Designing a minibinder against NusB, one round at a time

The target was the transcription antitermination protein NusB, from Pseudomonadota.

Target sequence: MSAAERSTPLDKSRSRRRLARELALKGVYQWLLTGHDLAAIEQQLAEEADFPHTDHLLMLELLRTAIRHADAFRAKLAPFSRRAITDLDPIEHAILLIAAAEFAGHPETNHRVIIDEAIELAKRYGADEGYKFVNGVLDRFAKRERAVEFTSRS

Starting minibinder sequence: DERRSRRLAFPAWDHLMEVQYRLGKNVSDEEIMKEAEEKAKKMSPEDAEEFLKLVEKLAEKKRERLAQ

Predicted starting complex, target first:
Amino acid sequence: MSAAERSTPLDKSRSRRRLARELALKGVYQWLLTGHDLAAIEQQLAEEADFPHTDHLLMLELLRTAIRHADAFRAKLAPFSRRAITDLDPIEHAILLIAAAEFAGHPETNHRVIIDEAIELAKRYGADEGYKFVNGVLDRFAKRERAVEFTSRS
Amino acid sequence: DERRSRRLAFPAWDHLMEVQYRLGKNVSDEEIMKEAEEKAKKMSPEDAEEFLKLVEKLAEKKRERLAQ
């Protein structure tokens, strides 16, 4: 993100939530690679320079939900992924788990916001064209998880 | 035991995520390993060992994906 994206008060709240998703991603990524326990990961994340500036409740909720329910989320995501979830790049895998957790725990956050934030993480941290894969999976996942948001014409 | 020598410090995790990113941009494995070794010099011996092991794991996973 460039310094030219100066924030308004509303943008400051969005920045805190964006940082929360980013820190949760770092935590899930660590978990996928090492299997360190959740408490240890939370402790390490609390040492991050950005930690004081994040939405702590959102960060912890996303991290904990993604890790604790990873098997269930993988099962729910699998029909929408042409690749086996276990074969995914760890970054893409973590992004999908975080997004699934936000879909499950935050009905107040519209699917477009969740997907757009996941795409930004994929562009920042993921492989070339990985954001297209993430978008395709989550677009279809959202139609199942948030059907009400897609029935605007009725 | 409080010796969490295998737990990577924050800068090491940022470096590992950068490695992941560059692997996805088709930067050569040789260039990535060279940069990783330079960064590992600034880590504790335990963190350096774990970091470099994870870097090699990520590079191997990339090769497996490309063999799709």

All structures and outcomes here are computational predictions, and none has been checked in the lab.

Round 1 changed the binder's leucine 8 to glycine, and the design ranked about the same. This loop residue had no steady contact with the target in either form, so removing its side chain apparently cost little. The starting design remained the running best.

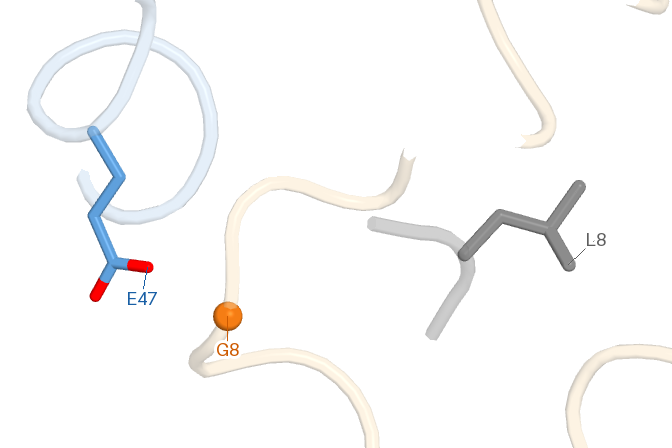
Leucine 8 to glycine near target Glu47, with the old binder laid onto the new pose, the old side chain gray, the new residue orange and the target blue. Dashes in these pictures mark polar contacts in a single prediction; the text counts only contacts that most of the models share.

Round 2 paired aspartate 14 to asparagine with lysine 57 to glutamate, and predicted binding was weaker. Asp14, in the binder's first helix, had formed a salt bridge with target Lys26 while sitting near the like-charged target Glu48. Lys57, in the third helix, had only grazed target Leu33. The variant had no reliable placement. Losing the salt bridge may have outweighed any relief from repulsion, though either replacement could have been responsible.

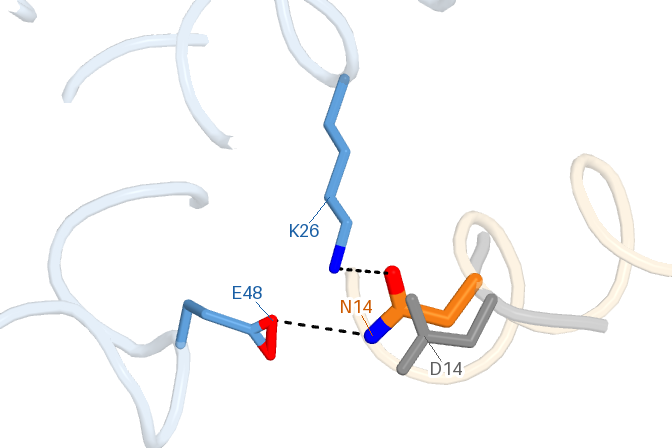
Aspartate 14 to asparagine, with target Lys26 and Glu48.

With leucine 16 to phenylalanine and methionine 17 to leucine, round 3 ranked lower. Both first-helix residues had rested against target Tyr29, and Met17 had also reached the target's Leu25, Lys26 and Tyr125. No trustworthy pose emerged for the variant. A bulky ring and a shorter, branched chain may have fitted this surface poorly, although both kept its hydrophobic character.

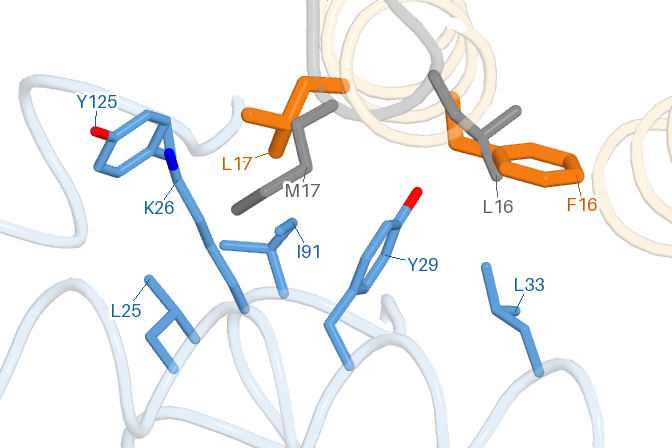
Leucine 16 to phenylalanine and methionine 17 to leucine, with target Leu25, Lys26, Tyr29 and Tyr125.

Round 4 combined glutamine 20 to arginine with tyrosine 21 to glutamine, leaving the ranking essentially unchanged. In the first helix, Gln20 had hydrogen-bonded to target Tyr29 and Asp89 and touched Ile91, while Tyr21 had lain against target Arg124 and Tyr125. Arg20 bonded to the backbone of target Tyr125 instead, and Gln21 found no steady partner. The binder shifted, gaining contacts through its Arg6 and Phe10 and losing some through Trp13 and Met17. The trade seemed roughly even, and it was not kept.

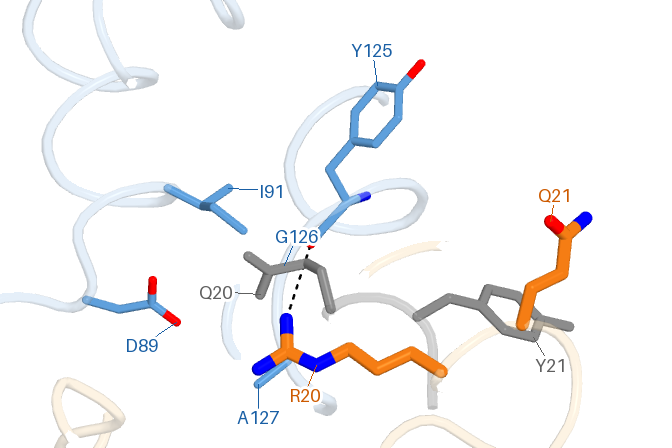
Glutamine 20 to arginine and tyrosine 21 to glutamine near target Asp89, Ile91 and Tyr125, with the old binder laid onto the new pose.

In round 5, glutamine 20 to methionine alone weakened predicted binding. The variant could not be placed with confidence. Methionine is similar in size to glutamine but lacks its amide, which suggests that the hydrogen bonds to target Tyr29 and Asp89 mattered more than simply filling the space.

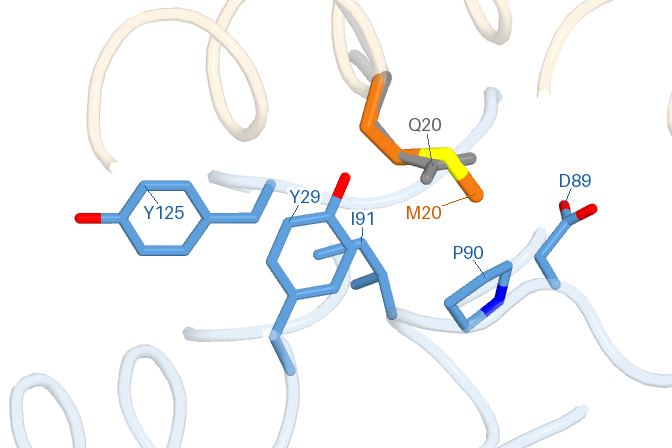
Glutamine 20 to methionine, with target Tyr29, Asp89, Pro90 and Ile91.

Round 6 brought arginine 6 to glutamate and tryptophan 13 to leucine, and the modelled interface improved. Loop position 6 merely went from brushing target His36 to brushing Ala40. In the first helix, Trp13 had covered target Tyr29, Gln30 and Thr34 and hydrogen-bonded to Gln44. Leu13 sat against target Lys26, Tyr29 and Gln30, while binder Phe10 gained contact with target Gln44. The smaller side chain may have settled more comfortably, but the charge reversal could also have helped. Both replacements entered the running best.

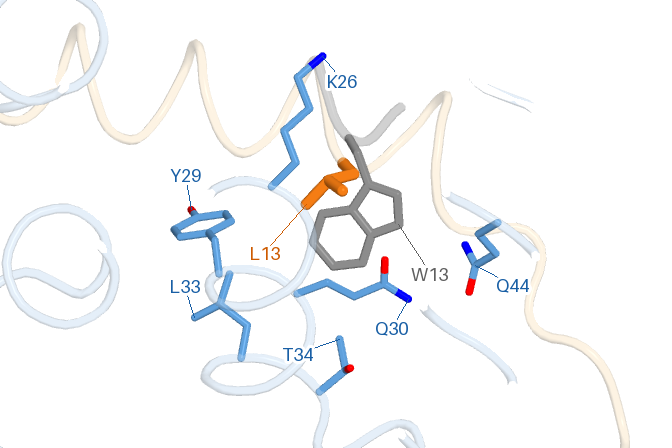
Tryptophan 13 to leucine, with target Lys26, Tyr29, Gln30, Thr34 and Gln44.

Phenylalanine 10 to proline and lysine 53 to glutamate, in round 7, made no real difference to the ranking. The loop's Phe10 had packed against target Gln44, Leu45 and Glu48, whereas Pro10 touched Glu47. Position 53, in the third helix, had no steady contact either way. Binder Glu6 gained a backbone hydrogen bond to target His36, and binder Arg7 met target Ala40 and Gln44, perhaps offsetting the lost ring. Neither replacement was carried forward from this round.

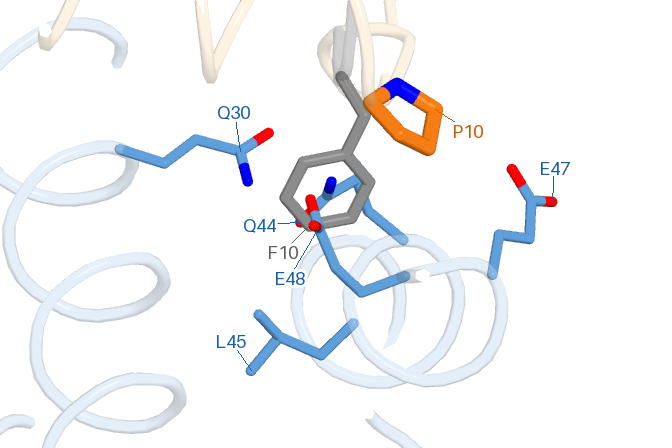
Phenylalanine 10 to proline, with target Gln44, Leu45, Glu47 and Glu48.

Round 8 changed arginine 7 to phenylalanine, and the design ranked lower. Arg7 had hardly reached target Gln44, while the new ring in the loop lay against both His36 and Gln44. Binder Leu8 gained a backbone hydrogen bond to target Gln44, and binder Arg65 a salt bridge to target Asp89, but binder Leu13 lost touch with target Lys26. That loss may have mattered, though the contacts do not clearly explain the decline.

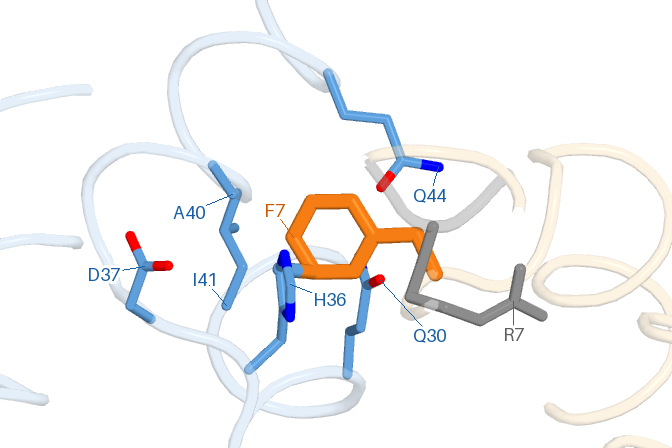
Arginine 7 to phenylalanine, with target His36, Ala40 and Gln44.

Predicted binding became much weaker in round 9, with leucine 13 to methionine and glutamine 20 to methionine. Leu13's packing on target Lys26, Tyr29 and Gln30 and Gln20's hydrogen bonds were disturbed together, and no dependable pose remained. Met20 had already fared poorly alone, making it a likely contributor, while the share of the more flexible Met13 was unknown.

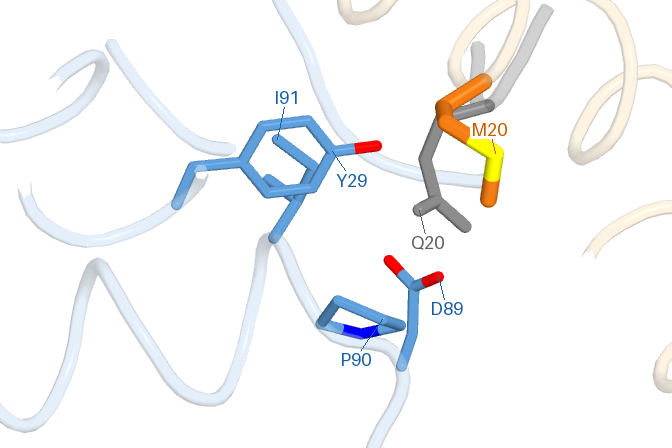
Glutamine 20 to methionine, with target Tyr29, Asp89, Pro90 and Ile91.

Round 10 tried glutamine 20 to lysine with arginine 65 to glutamate, and the modelled interface deteriorated sharply. Arg65, in the third helix, had been close to target Arg83, so a negative charge might have seemed attractive. But target Asp89, its salt-bridge partner in some earlier structures, could have repelled a glutamate. Lysine, meanwhile, cannot both donate and accept hydrogen bonds as Gln20's amide can. With the variant's position uncertain, both explanations remained tentative.

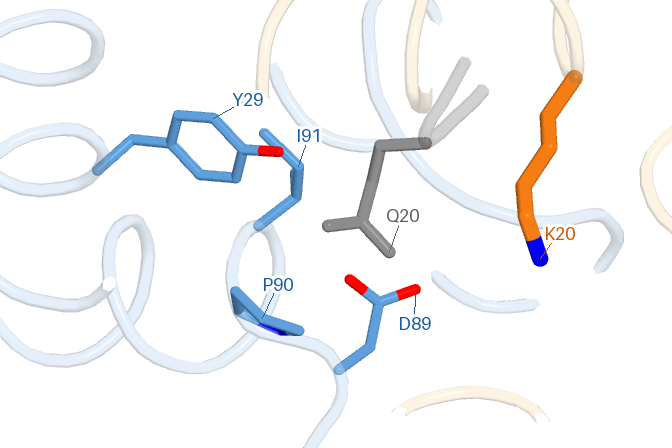
Glutamine 20 to lysine near target Tyr29, Asp89, Pro90 and Ile91, with the variant laid onto the earlier design's pose.

Methionine 17 to phenylalanine ranked lower in round 11. Met17 had nestled among target Lys26, Tyr29 and Tyr125, and the variant had no convincing pose. Phenylalanine is hydrophobic too, but its rigid ring probably could not follow the same contours as a slender, flexible chain.

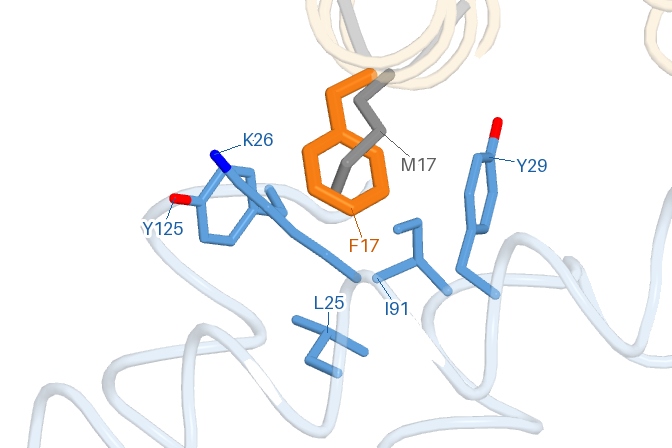
Methionine 17 to phenylalanine, with target Lys26, Tyr29 and Tyr125.

Round 12 joined glutamate 6 to glutamine with glutamine 20 to lysine, and the design fell far down the ranking. Glu6 had only skimmed target Ala40, whereas Gln20 had bonded to target Tyr29 and Asp89 and packed beside Pro90 and Ile91. The binder again lacked a reliable placement. Lys20 was the likelier cause, being shared with round 10, though it was never tried alone.

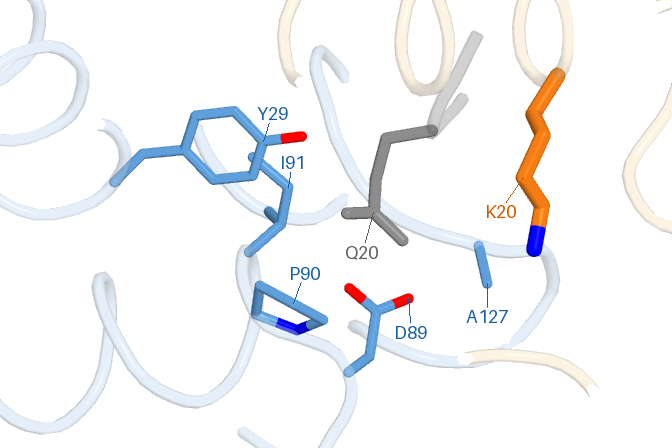
Glutamine 20 to lysine near target Tyr29, Asp89 and Ile91, with the variant laid onto the earlier design's pose.

In round 13, methionine 17 to asparagine made predicted binding far weaker. No credible pose was found. A short polar side chain would be a poor substitute against the rings of target Tyr29 and Tyr125. Together with the leucine and phenylalanine variants, this suggested that the site needed methionine's reach and pliability as well as its nonpolar surface.

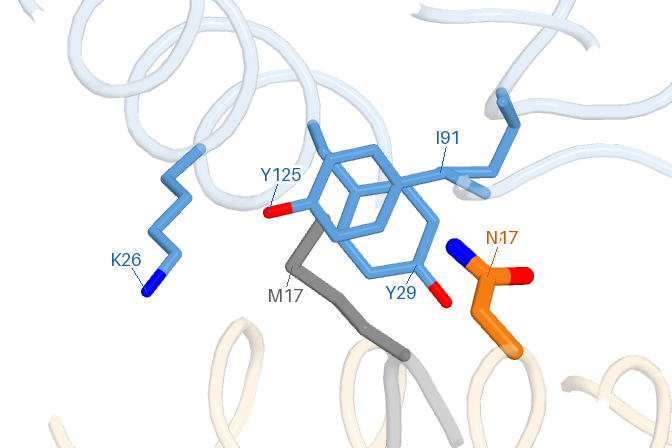
Methionine 17 to asparagine near target Lys26, Tyr29 and Tyr125, with the variant laid onto the earlier design's pose.

Round 14 introduced arginine 4 to serine, valine 19 to isoleucine and lysine 25 to glutamine, and the design ranked higher. Neither loop position 4 nor first-helix position 19 held a steady target contact before or after. Gln25, in the same helix, still rested on target Asp128 but gave up the lysine's salt bridge. These contacts did not explain the gain, and no single replacement could be credited. All three joined the running best.

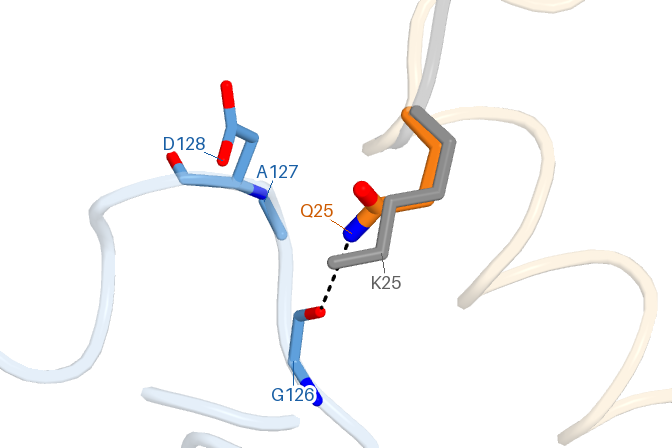
Lysine 25 to glutamine, with target Gly126, Ala127 and Asp128.

The modelled interface deteriorated badly in round 15, after glutamate 6 to arginine and leucine 13 to tyrosine. Position 6 kept a backbone hydrogen bond to target His36. Tyr13, however, retained only target Gln30 from the leucine's partners, losing Lys26 and Tyr29. New contacts from binder Arg7 to target His36 and binder Met17 to target Ile91 did not compensate. A large ring may have suited position 13 less well, as round 6 hinted, but both rounds also changed the charge at position 6.

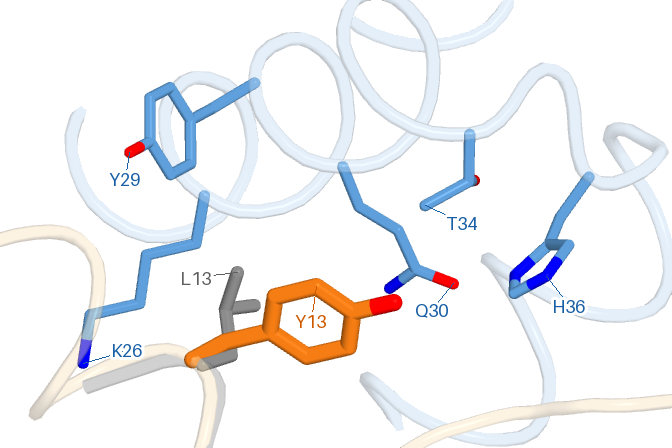
Leucine 13 to tyrosine, with target Lys26, Tyr29 and Gln30.

Round 16 changed glycine 24 to arginine, and predicted binding was much weaker. Gly24, late in the first helix, had made a backbone-to-backbone hydrogen bond with target Asp128. The variant could not be positioned reliably. Although arginine might look well matched to nearby acidic residues, such a close approach probably depended on glycine's small size or backbone freedom.

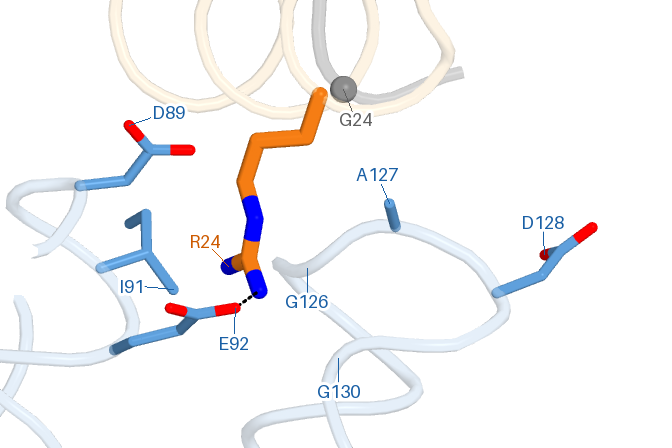
Glycine 24 to arginine, with target Asp89, Glu92, Ala127 and Asp128.

Lysine 53 to glutamate returned on its own in round 17, and predicted binding was much stronger. Neither side chain made steady contact with the target, and the changes appeared elsewhere. Binder Leu8 now packed against target Gln44 and Glu47, and binder Ala9 against target His36. Binder Phe10 left target Gln44 and Leu45, and binder Leu54 left target Thr34. The charge reversal may have acted indirectly on how the loop settled. Its lack of benefit in round 7 could have reflected the accompanying proline or the different background. Glu53 became part of the running best.

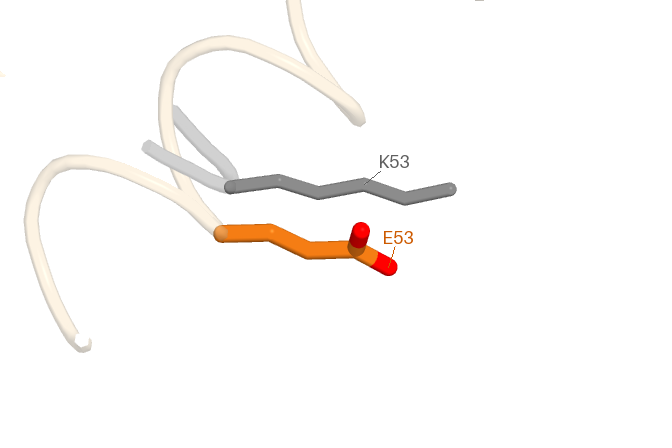
Lysine 53 to glutamate, with no target residue close enough to be drawn.

Round 18 made the replacements alanine 9 to arginine and tyrosine 21 to threonine, and the design ranked far lower. The loop's Ala9 had tucked against target His36 and hydrogen-bonded through its backbone to Gln44. Arg9 scarcely touched Gln44, and binder Leu8 lost its packing on target Gln44 and Glu47. Thr21 exchanged the tyrosine's contact with target Arg124 and Tyr125 for a hydrogen bond to the Tyr125 backbone. Since Tyr21 had been lost without a net penalty in round 4, dislodging the loop was a plausible cause, although the effects could not be separated.

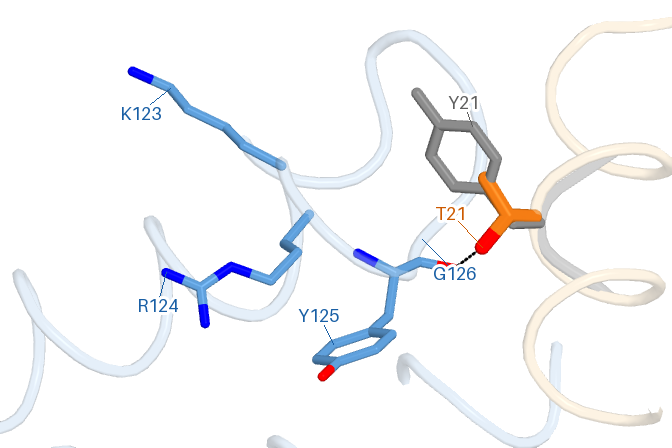
Tyrosine 21 to threonine, with target Lys123, Arg124, Tyr125 and Gly126.

The best design overall came from round 17. It ranked far above the start and had a confidently predicted interface, carrying Ser4, Glu6, Leu13, Ile19, Gln25 and Glu53 as its replacements.

Final minibinder sequence: DERSSERLAFPALDHLMEIQYRLGQNVSDEEIMKEAEEKAKKMSPEDAEEFLELVEKLAEKKRERLAQ

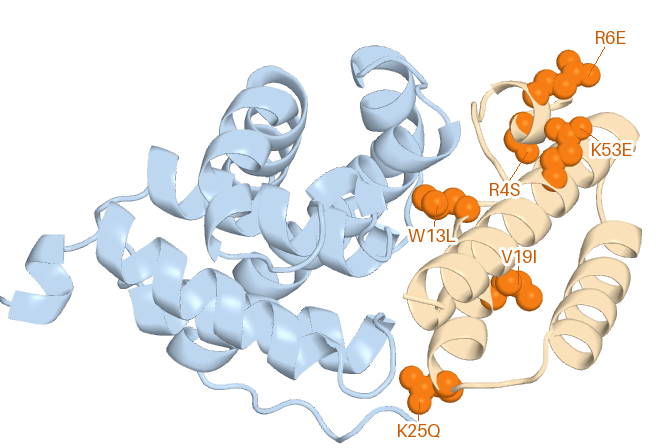
The whole final complex, with the target pale blue, the binder pale orange and side chains that differ from the start shown as orange spheres.

For this face of NusB, the predictions favored a binder whose first helix lay across target Tyr29. They preferred a flexible, nonpolar methionine at binder position 17, between target Lys26, Tyr29 and Tyr125, and a glutamine at 20 to hydrogen-bond with target Tyr29 and Asp89. Glycine at 24 suited the backbone bond to target Asp128. With less certainty, because these were changed only in combination, they favored leucines at binder positions 13 and 16, an aspartate at 14 facing target Lys26, and a tyrosine at 21 against target Arg124 and Tyr125.

Around that core, the best model set the binder's Leu8, small Ala9 and Phe10 against the target surface around His36 and Gln44, helped indirectly, it seemed, by glutamate at 53. The third helix supplied Leu54 and Leu58 against target Leu33, Lys61 bonded to the backbone of target Leu88, and Arg65 paired with target Asp89.

The predictions argued against a ring or a short polar side chain at binder position 17, methionine and probably lysine at 20, phenylalanine at 7 and arginine at 24. Bulky side chains at 9 and 13 also deserved caution. Overall, they favored preserving the close fit of the central helix and looking for gains around it, including at positions with no steady target contact.